# Tuning an antibody against a helix-turn-helix protein

The target is a Cro/C1-type HTH DNA-binding domain protein: MAKKELITGNDLSLMMERLGIGINGLAWYWGIDRNTIGNYKRLGKKPLPKQKQFKILIRDLESNVEQVKAEFEETKQQ

The starting antibody Fv has these heavy and light chains: VH: EVKLLESGPGLVQPSQTLSLTCTVSGFHLLVKGVSWVRQPPGKGLEWIAAIWFDGNKYYNSALKSRLSINRDTSKSQVFLKMNSLQTEDTAIYFCTRIRGRGGIDYWGPGTMVTVSS VL: DIQMTQSPPSLSASLGDKVTITCQASQDIGRYLAWYQQKPGKAPRQLIRYASSLELGTPSRFSGSGSGRDFSFSISNVASEDIASYYCLQFYSLLTFGAGTKLEIK

Co-folded model of the target and the binder:
Amino acid sequence: MAKKELITGNDLSLMMERLGIGINGLAWYWGIDRNTIGNYKRLGKKPLPKQKQFKILIRDLESNVEQVKAEFEETKQQ
Amino acid sequence: EVKLLESGPGLVQPSQTLSLTCTVSGFHLLVKGVSWVRQPPGKGLEWIAAIWFDGNKYYNSALKSRLSINRDTSKSQVFLKMNSLQTEDTAIYFCTRIRGRGGIDYWGPGTMVTVSS
Amino acid sequence: DIQMTQSPPSLSASLGDKVTITCQASQDIGRYLAWYQQKPGKAPRQLIRYASSLELGTPSRFSGSGSGRDFSFSISNVASEDIASYYCLQFYSLLTFGAGTKLEIK
């Protein structure tokens, strides 16, 4: 099976949908502004910047998504 | 298994530059940030600097003019330099992992730095 | 920069007591506060994250509460192994530790 070489804005959007993580939770976990994530998603078919970094970040998120989502909910409890 | 290990000179003289290295394993520096925290003998914890997963650098404002943090992601290393050392800079220096907006989740064992003539 | 005011600076307790330590932030930090325990000669370890969530391995006699600017940390049924210094850490903007609280058993 051929492996996709570049991660695009659409790949980011699909990953978020597949994992069930919203823009706020992802912004929180990665420690970046939600507008930055929005800009990445708007790239559409264009590749994300920092391909090596995003490949590693996405692998990390995929391995930890249930813990990440649970931890994000902890930040919102009042 | 997440590990952080500090290495440094131990004893340095006033006015010299401190150079510390943190070697990490069990995570990628492109995923999690690293910070430095120090503790003078018998005193409390003081955060001093951090480098985020994206390479952005942050410094304690009181120390900023003397500090420089850098990393080599291929060697899994983070470096701290502190110029113009004073005896008040004598402390245990800890390397720590930052979990995004989750605070510090892992600490190294610390390395003692003594600034004395 | 956010300041953290931790009190008391030291605390003496008998075995089995309940003790409470407080931290106050200079601004609203939501729930971005953690509590750390440091035993003599050791690195600190995180006991509580996000003001009230216990880390794995933290005994249930430890608890935290609060949000915004005012936070509390309590140890019920104090045991001899609880002799340590305790620190709050805000991580809303940069990182700031409280001054610490030294717990002793009398």

The heavy chain meets the target around Trp28–Ile32 and along the helix from Lys52 to Asp60. The light chain reaches target Trp28 and the stretch from Glu71 to Gln77. Numbering is sequential along each chain, not an antibody scheme.

All structures and binding effects here are computed, not measured. Each mutant is compared with the parent sequence, meaning the best design so far.

## Light CDR2 and the target's glutamates

The first mutant combines heavy Lys32Tyr, heavy Asp54Ile and light Tyr50Arg. The lysine hydrogen-bonds to target Tyr29, and the aspartate grazes target Ile32, Lys50 and Gln53. The tyrosine lies against target Trp28, Glu71, Glu74 and Thr75, hydrogen-bonding to Glu71. The trio ranks worse and yields no reliable pose, leaving the individual effects unresolved.

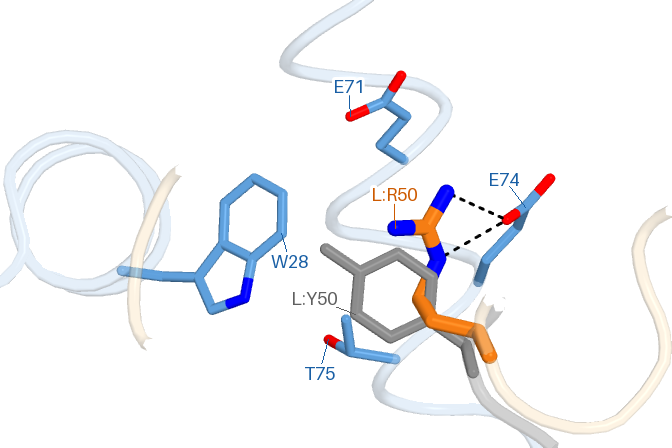
Light Tyr50Arg beside target Trp28, Glu71, Glu74 and Thr75, with the old side chain gray, the new one orange and the target blue. Each close-up shows one of several predicted models, with close polar atoms joined by dashes; the text follows the consensus of the predictions, so the two can differ.

Light Ser53Thr enlarges a residue that only brushes target Glu74. The ranking hardly moves, and the parent stays. Threonine rests against Glu74, but heavy Leu30 loses its backbone hydrogen bond to target Gln53, perhaps offsetting any gain.

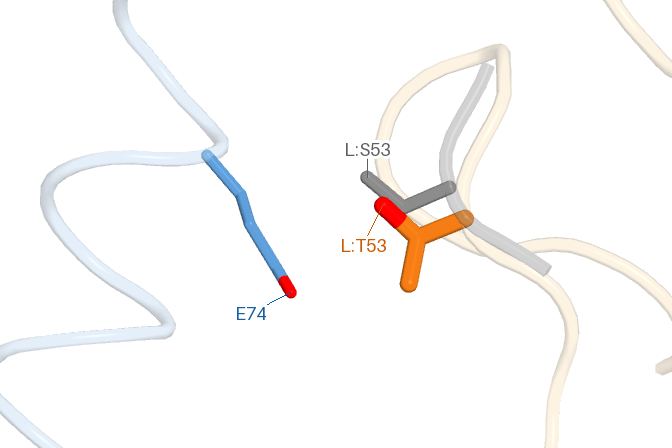
Light Ser53Thr next to target Glu74.

Light Tyr50Asp replaces the ring that spans target Trp28 and the glutamates. This is computed to be unfavorable, with no dependable pose. Aspartate probably gives up the ring's packing while bringing negative charge to an acidic surface.

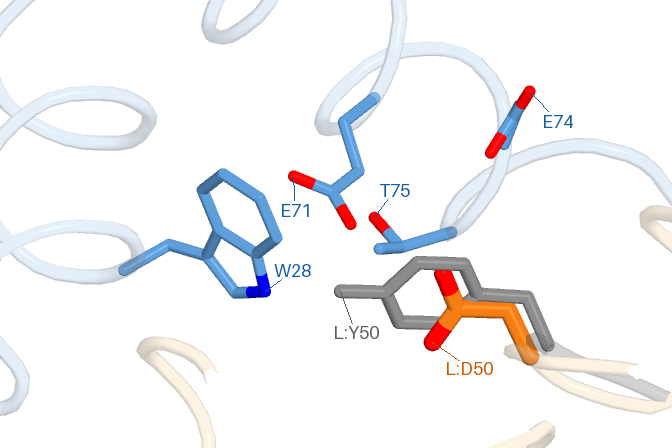
Light Tyr50Asp overlaid on the parent's pose, with target Trp28, Glu71, Glu74 and Thr75.

## The heavy-chain loops

Heavy Phe53Ile alters a CDR2 residue nestled against target Trp30, Ile32, Gln53 and Leu57. The mutant ranks far better and becomes the parent. Isoleucine keeps the packing on Trp30 and Leu57 and the backbone hydrogen bond to Gln53. Since it touches less, the advantage may come from a compact side chain fitting this hydrophobic spot more easily.

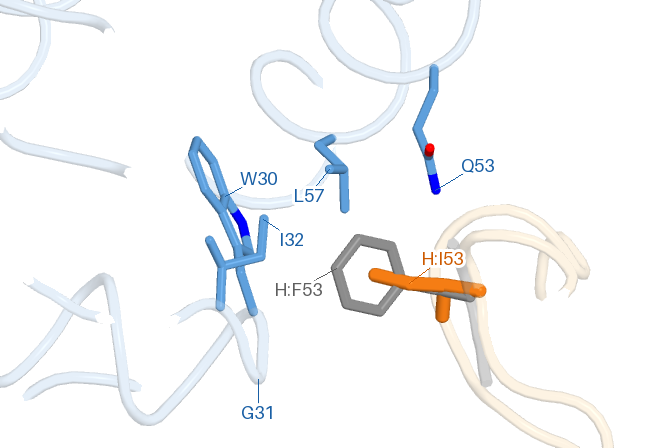
Heavy Phe53Ile among target Trp30, Gly31, Ile32, Gln53 and Leu57.

In CDR3, heavy Gly100Arg adds a side chain where glycine skims target Trp28 and Tyr29. It is predicted to be strongly advantageous and is carried forward. The arginine lies against target Gly31 and hydrogen-bonds to its backbone. Heavy Arg99 now packs on target Trp28 and Tyr29, while heavy Arg101 trades its packing on Trp28 for a backbone hydrogen bond. The new anchor seems to reseat the whole loop.

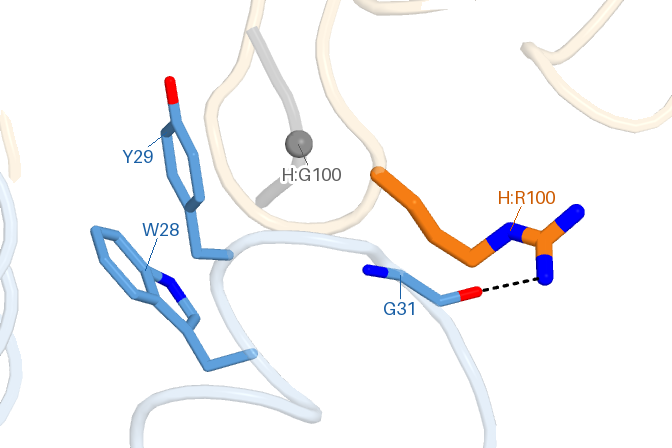
Heavy Gly100Arg with target Trp28, Tyr29 and Gly31.

Heavy Leu30Phe changes a CDR1 residue that rests on target Lys52 and Gln53, with a backbone hydrogen bond to the latter. It is predicted to be tolerated, without displacing the parent. The ring preserves those contacts and reaches target Ile56, apparently for little gain.

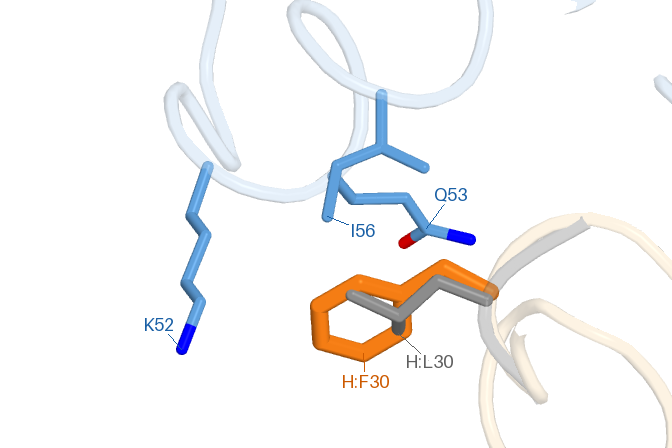
Heavy Leu30Phe beside target Lys52, Gln53 and Ile56.

Heavy Lys32, by now only grazing target Tyr29, is the site of Lys32Phe. The result ranks far worse. Phenylalanine finds no steady contact, heavy Arg99 and Arg101 lose interactions with target Trp28, and light Arg31 slips off target Lys76. In this parent, the ring may disturb neighboring CDR3.

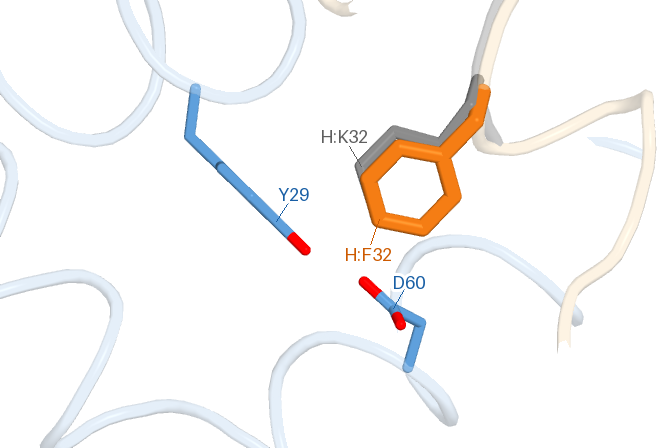
Heavy Lys32Phe near target Tyr29 and Asp60.

## Around the acidic helix

Light Tyr50Leu swaps out the tyrosine that hydrogen-bonds to target Glu71 and covers Glu74 and Thr75. The mutation is predicted to be severely damaging, and the pose becomes uncertain. With aspartate also unfavorable, this position likely needs tyrosine's pairing of a broad ring and a hydroxyl.

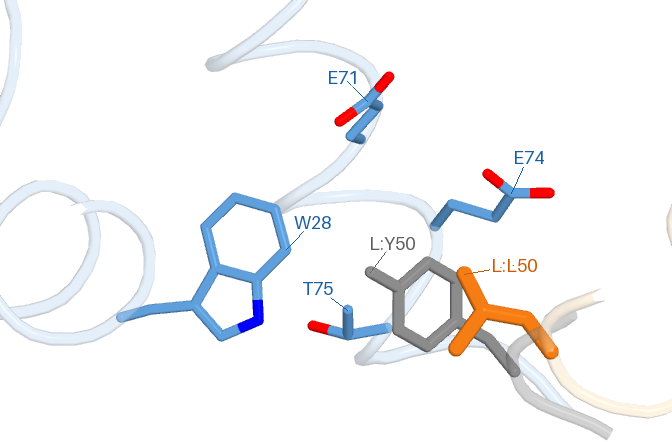
Light Tyr50Leu with target Trp28, Glu71, Glu74 and Thr75.

Next door in the framework, light Arg49Tyr replaces the salt-bridge partner of target Glu74. This is computed to be highly unfavorable, and no convincing pose emerges. A neutral ring presumably cannot substitute for a positive charge facing the glutamates.

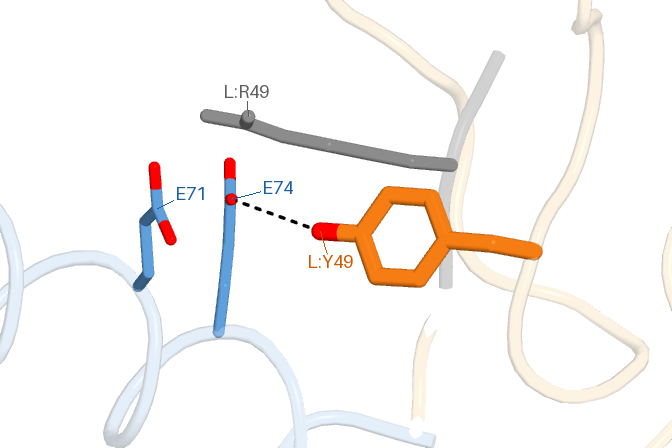
Light Arg49Tyr facing target Glu71 and Glu74.

Light Glu55Val changes a residue with no steady target contact. It ranks better and joins the parent sequence. Valine makes no contact either, but light Arg49 gains a salt bridge to target Glu71, heavy Arg99 hydrogen-bonds to the target Tyr29 backbone, and heavy Arg101 packs on target Trp28 again. Light Tyr32 loses touch with target Thr75. Removing a negative charge may free nearby arginines to engage the target.

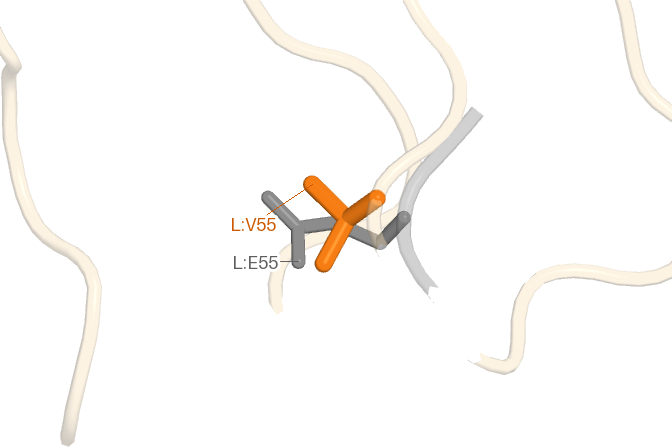
Light Glu55Val, with no target residue close enough to draw.

## CDR1 of each chain and its neighbors

Heavy Leu30Phe is tried in this new parent, where leucine still sits on target Lys52 and Gln53. The ranking is essentially unchanged, so leucine stays. Phenylalanine again adds contact with target Ile56, suggesting room for either side chain.

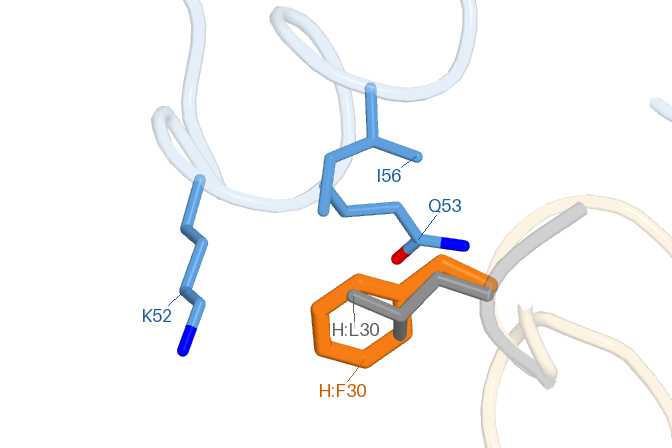
Heavy Leu30Phe against target Lys52, Gln53 and Ile56.

Light Arg31Ser shortens a side chain that hydrogen-bonds to the backbone of target Glu74, Thr75 and Gln77 and leans on Gln77 and Gln78. The change is computed to be neutral and is not adopted. Serine just brushes target Thr75 and Gln78. Light Ser53 gains a hydrogen bond to target Glu74, while light Tyr50 stops packing there. The arginine's bonds may be worth little because the target's tail is flexible.

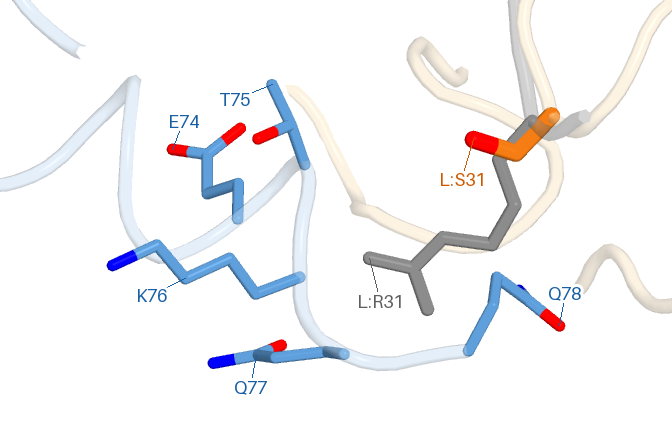
Light Arg31Ser beside target Glu74 through Gln78.

Heavy Leu30Lys, heavy Arg99Ala and light Ser53Trp arrive together. The leucine contacts target Lys52 and Gln53, and the serine rests on target Glu74. The arginine forms a salt bridge with target Glu71 and both packs and hydrogen-bonds at target Trp28 and Tyr29. This mutant ranks far worse, without a trustworthy pose. Losing the arginine is a plausible cause, though lysine beside target Lys52 or the bulky tryptophan could also contribute.

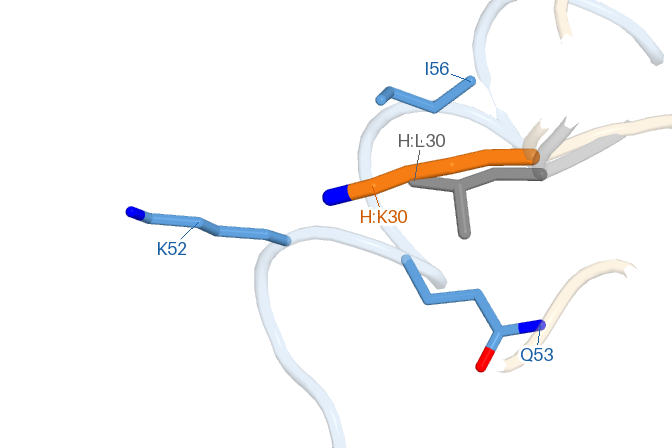
Heavy Leu30Lys near target Lys52, Gln53 and Ile56.

Another mutant joins heavy Arg101Ile with light Arg31Asn and Tyr32Leu. Heavy Arg101 packs on target Trp28 and makes a backbone hydrogen bond to it, light Arg31 holds the target's tail, and light Tyr32 grazes target Trp28. The combination is predicted to be very damaging. Isoleucine keeps only the packing, asparagine skims the tail, and leucine has no steady contact. Heavy Arg99 also loses its bond to target Tyr29. Given that light position 31 accepts serine, suspicion falls more on the other mutations.

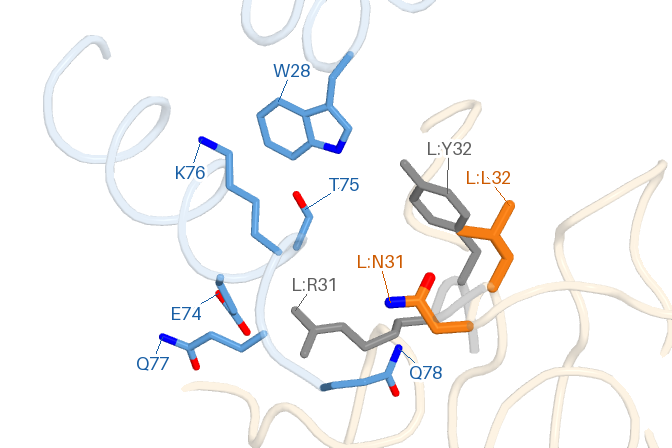
Light Arg31Asn and Tyr32Leu with target Trp28 and Glu74 through Gln78.

Light Ser52Gly removes a side chain at the fringe of target Gln77 and Gln78. It ranks level with the parent, which is retained. Glycine makes no steady contact, so the serine's glancing touch probably matters little.

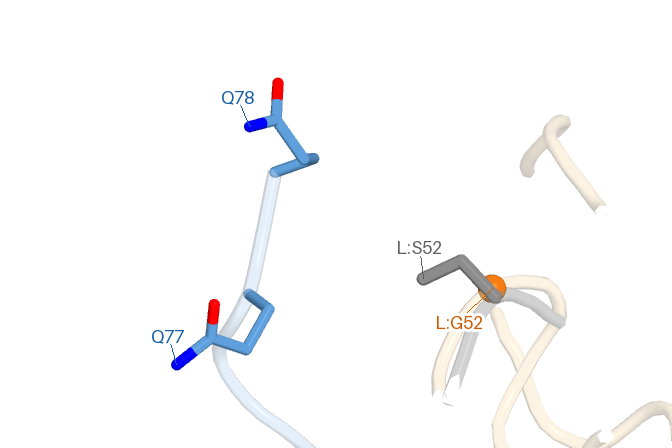
Light Ser52Gly near target Gln77 and Gln78.

## The heavy chain around target Trp28 and Tyr29

Heavy Arg101Val changes only the arginine that packs and hydrogen-bonds at target Trp28. It is computed to be strongly unfavorable. Like isoleucine, valine keeps the packing but loses the backbone hydrogen bond. Heavy Arg99 lets go of target Tyr29, and light Arg49 no longer packs on target Glu71. Beta-branched side chains here may distort CDR3, and they also remove its neighboring positive charge.

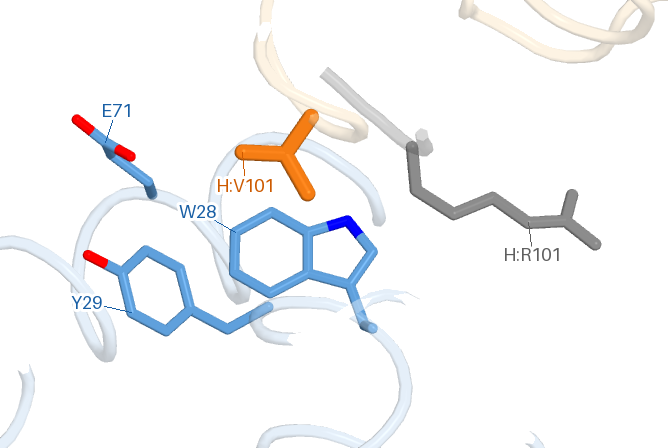
Heavy Arg101Val with target Trp28, Tyr29 and Glu71.

Heavy Leu30Phe, Lys32Phe and Trp52Tyr are combined. The leucine sits on target Lys52 and Gln53, the lysine grazes target Tyr29, and the tryptophan has no steady contact. The mutant ranks better and becomes the parent. Heavy Phe30 reaches target Ile56, heavy Phe32 brushes target Tyr29, and heavy Tyr52 stays clear, while heavy Ile53 loses its packing on target Leu57. These contacts do not explain the gain. Lys32Phe alone ranks far worse in an earlier parent, so its effect appears to depend on context.

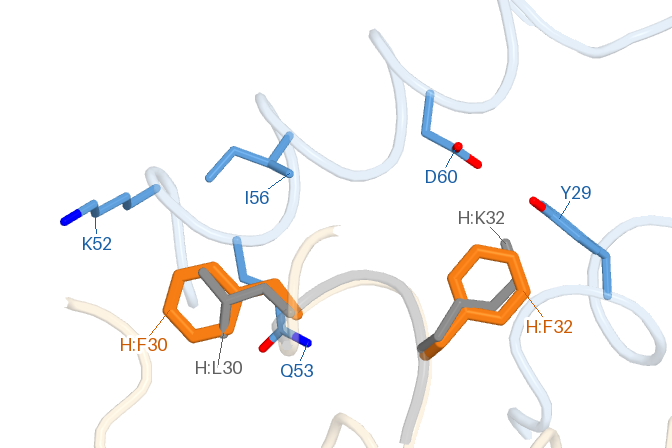
Heavy Leu30Phe and Lys32Phe with target Tyr29, Lys52, Gln53, Ile56 and Asp60.

## What the target wants

That last mutant is the overall best and ranks far better than the start, with a confidently predicted interface. It carries heavy Leu30Phe, Lys32Phe, Trp52Tyr, Phe53Ile and Gly100Arg, plus light Glu55Val.

Its sequence is: VH: EVKLLESGPGLVQPSQTLSLTCTVSGFHLFVFGVSWVRQPPGKGLEWIAAIYIDGNKYYNSALKSRLSINRDTSKSQVFLKMNSLQTEDTAIYFCTRIRRRGGIDYWGPGTMVTVSS VL: DIQMTQSPPSLSASLGDKVTITCQASQDIGRYLAWYQQKPGKAPRQLIRYASSLVLGTPSRFSGSGSGRDFSFSISNVASEDIASYYCLQFYSLLTFGAGTKLEIK

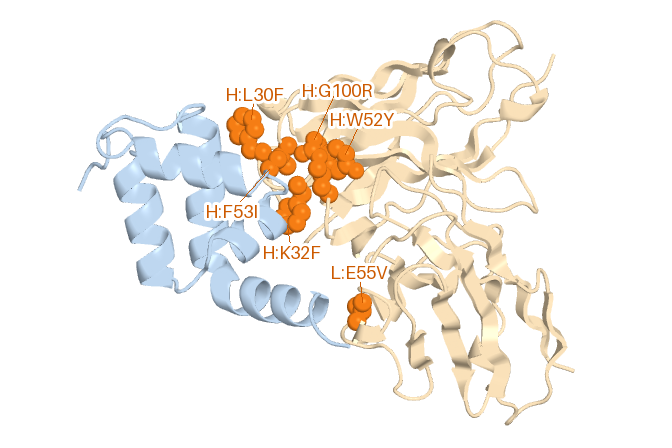
The final complex, with the target pale blue, the binder pale orange and side chains that differ from the start as orange spheres.

The predictions favor arginines at heavy 99–101, gripping target Trp28, Tyr29 and Gly31 and reaching Glu71, although heavy Arg99 is never tested alone. Facing target Glu71 and Glu74, they favor light Arg49 for charge and light Tyr50 for packing and hydrogen bonding, with valine preferred over glutamate at light 55.

Against target Trp30, compact isoleucine is preferred to phenylalanine at heavy 53. Heavy 30 accepts leucine or phenylalanine along the target's Lys52–Ile56 helix, and light 31, 52 and 53 tolerate the single changes tried.

The predictions argue against replacing light Arg49 or Tyr50, putting beta-branched residues at heavy 101, or adding heavy Phe32 without its accompanying mutations. They also give no reason to chase extra contacts for their own sake: fit and charge seem to matter more.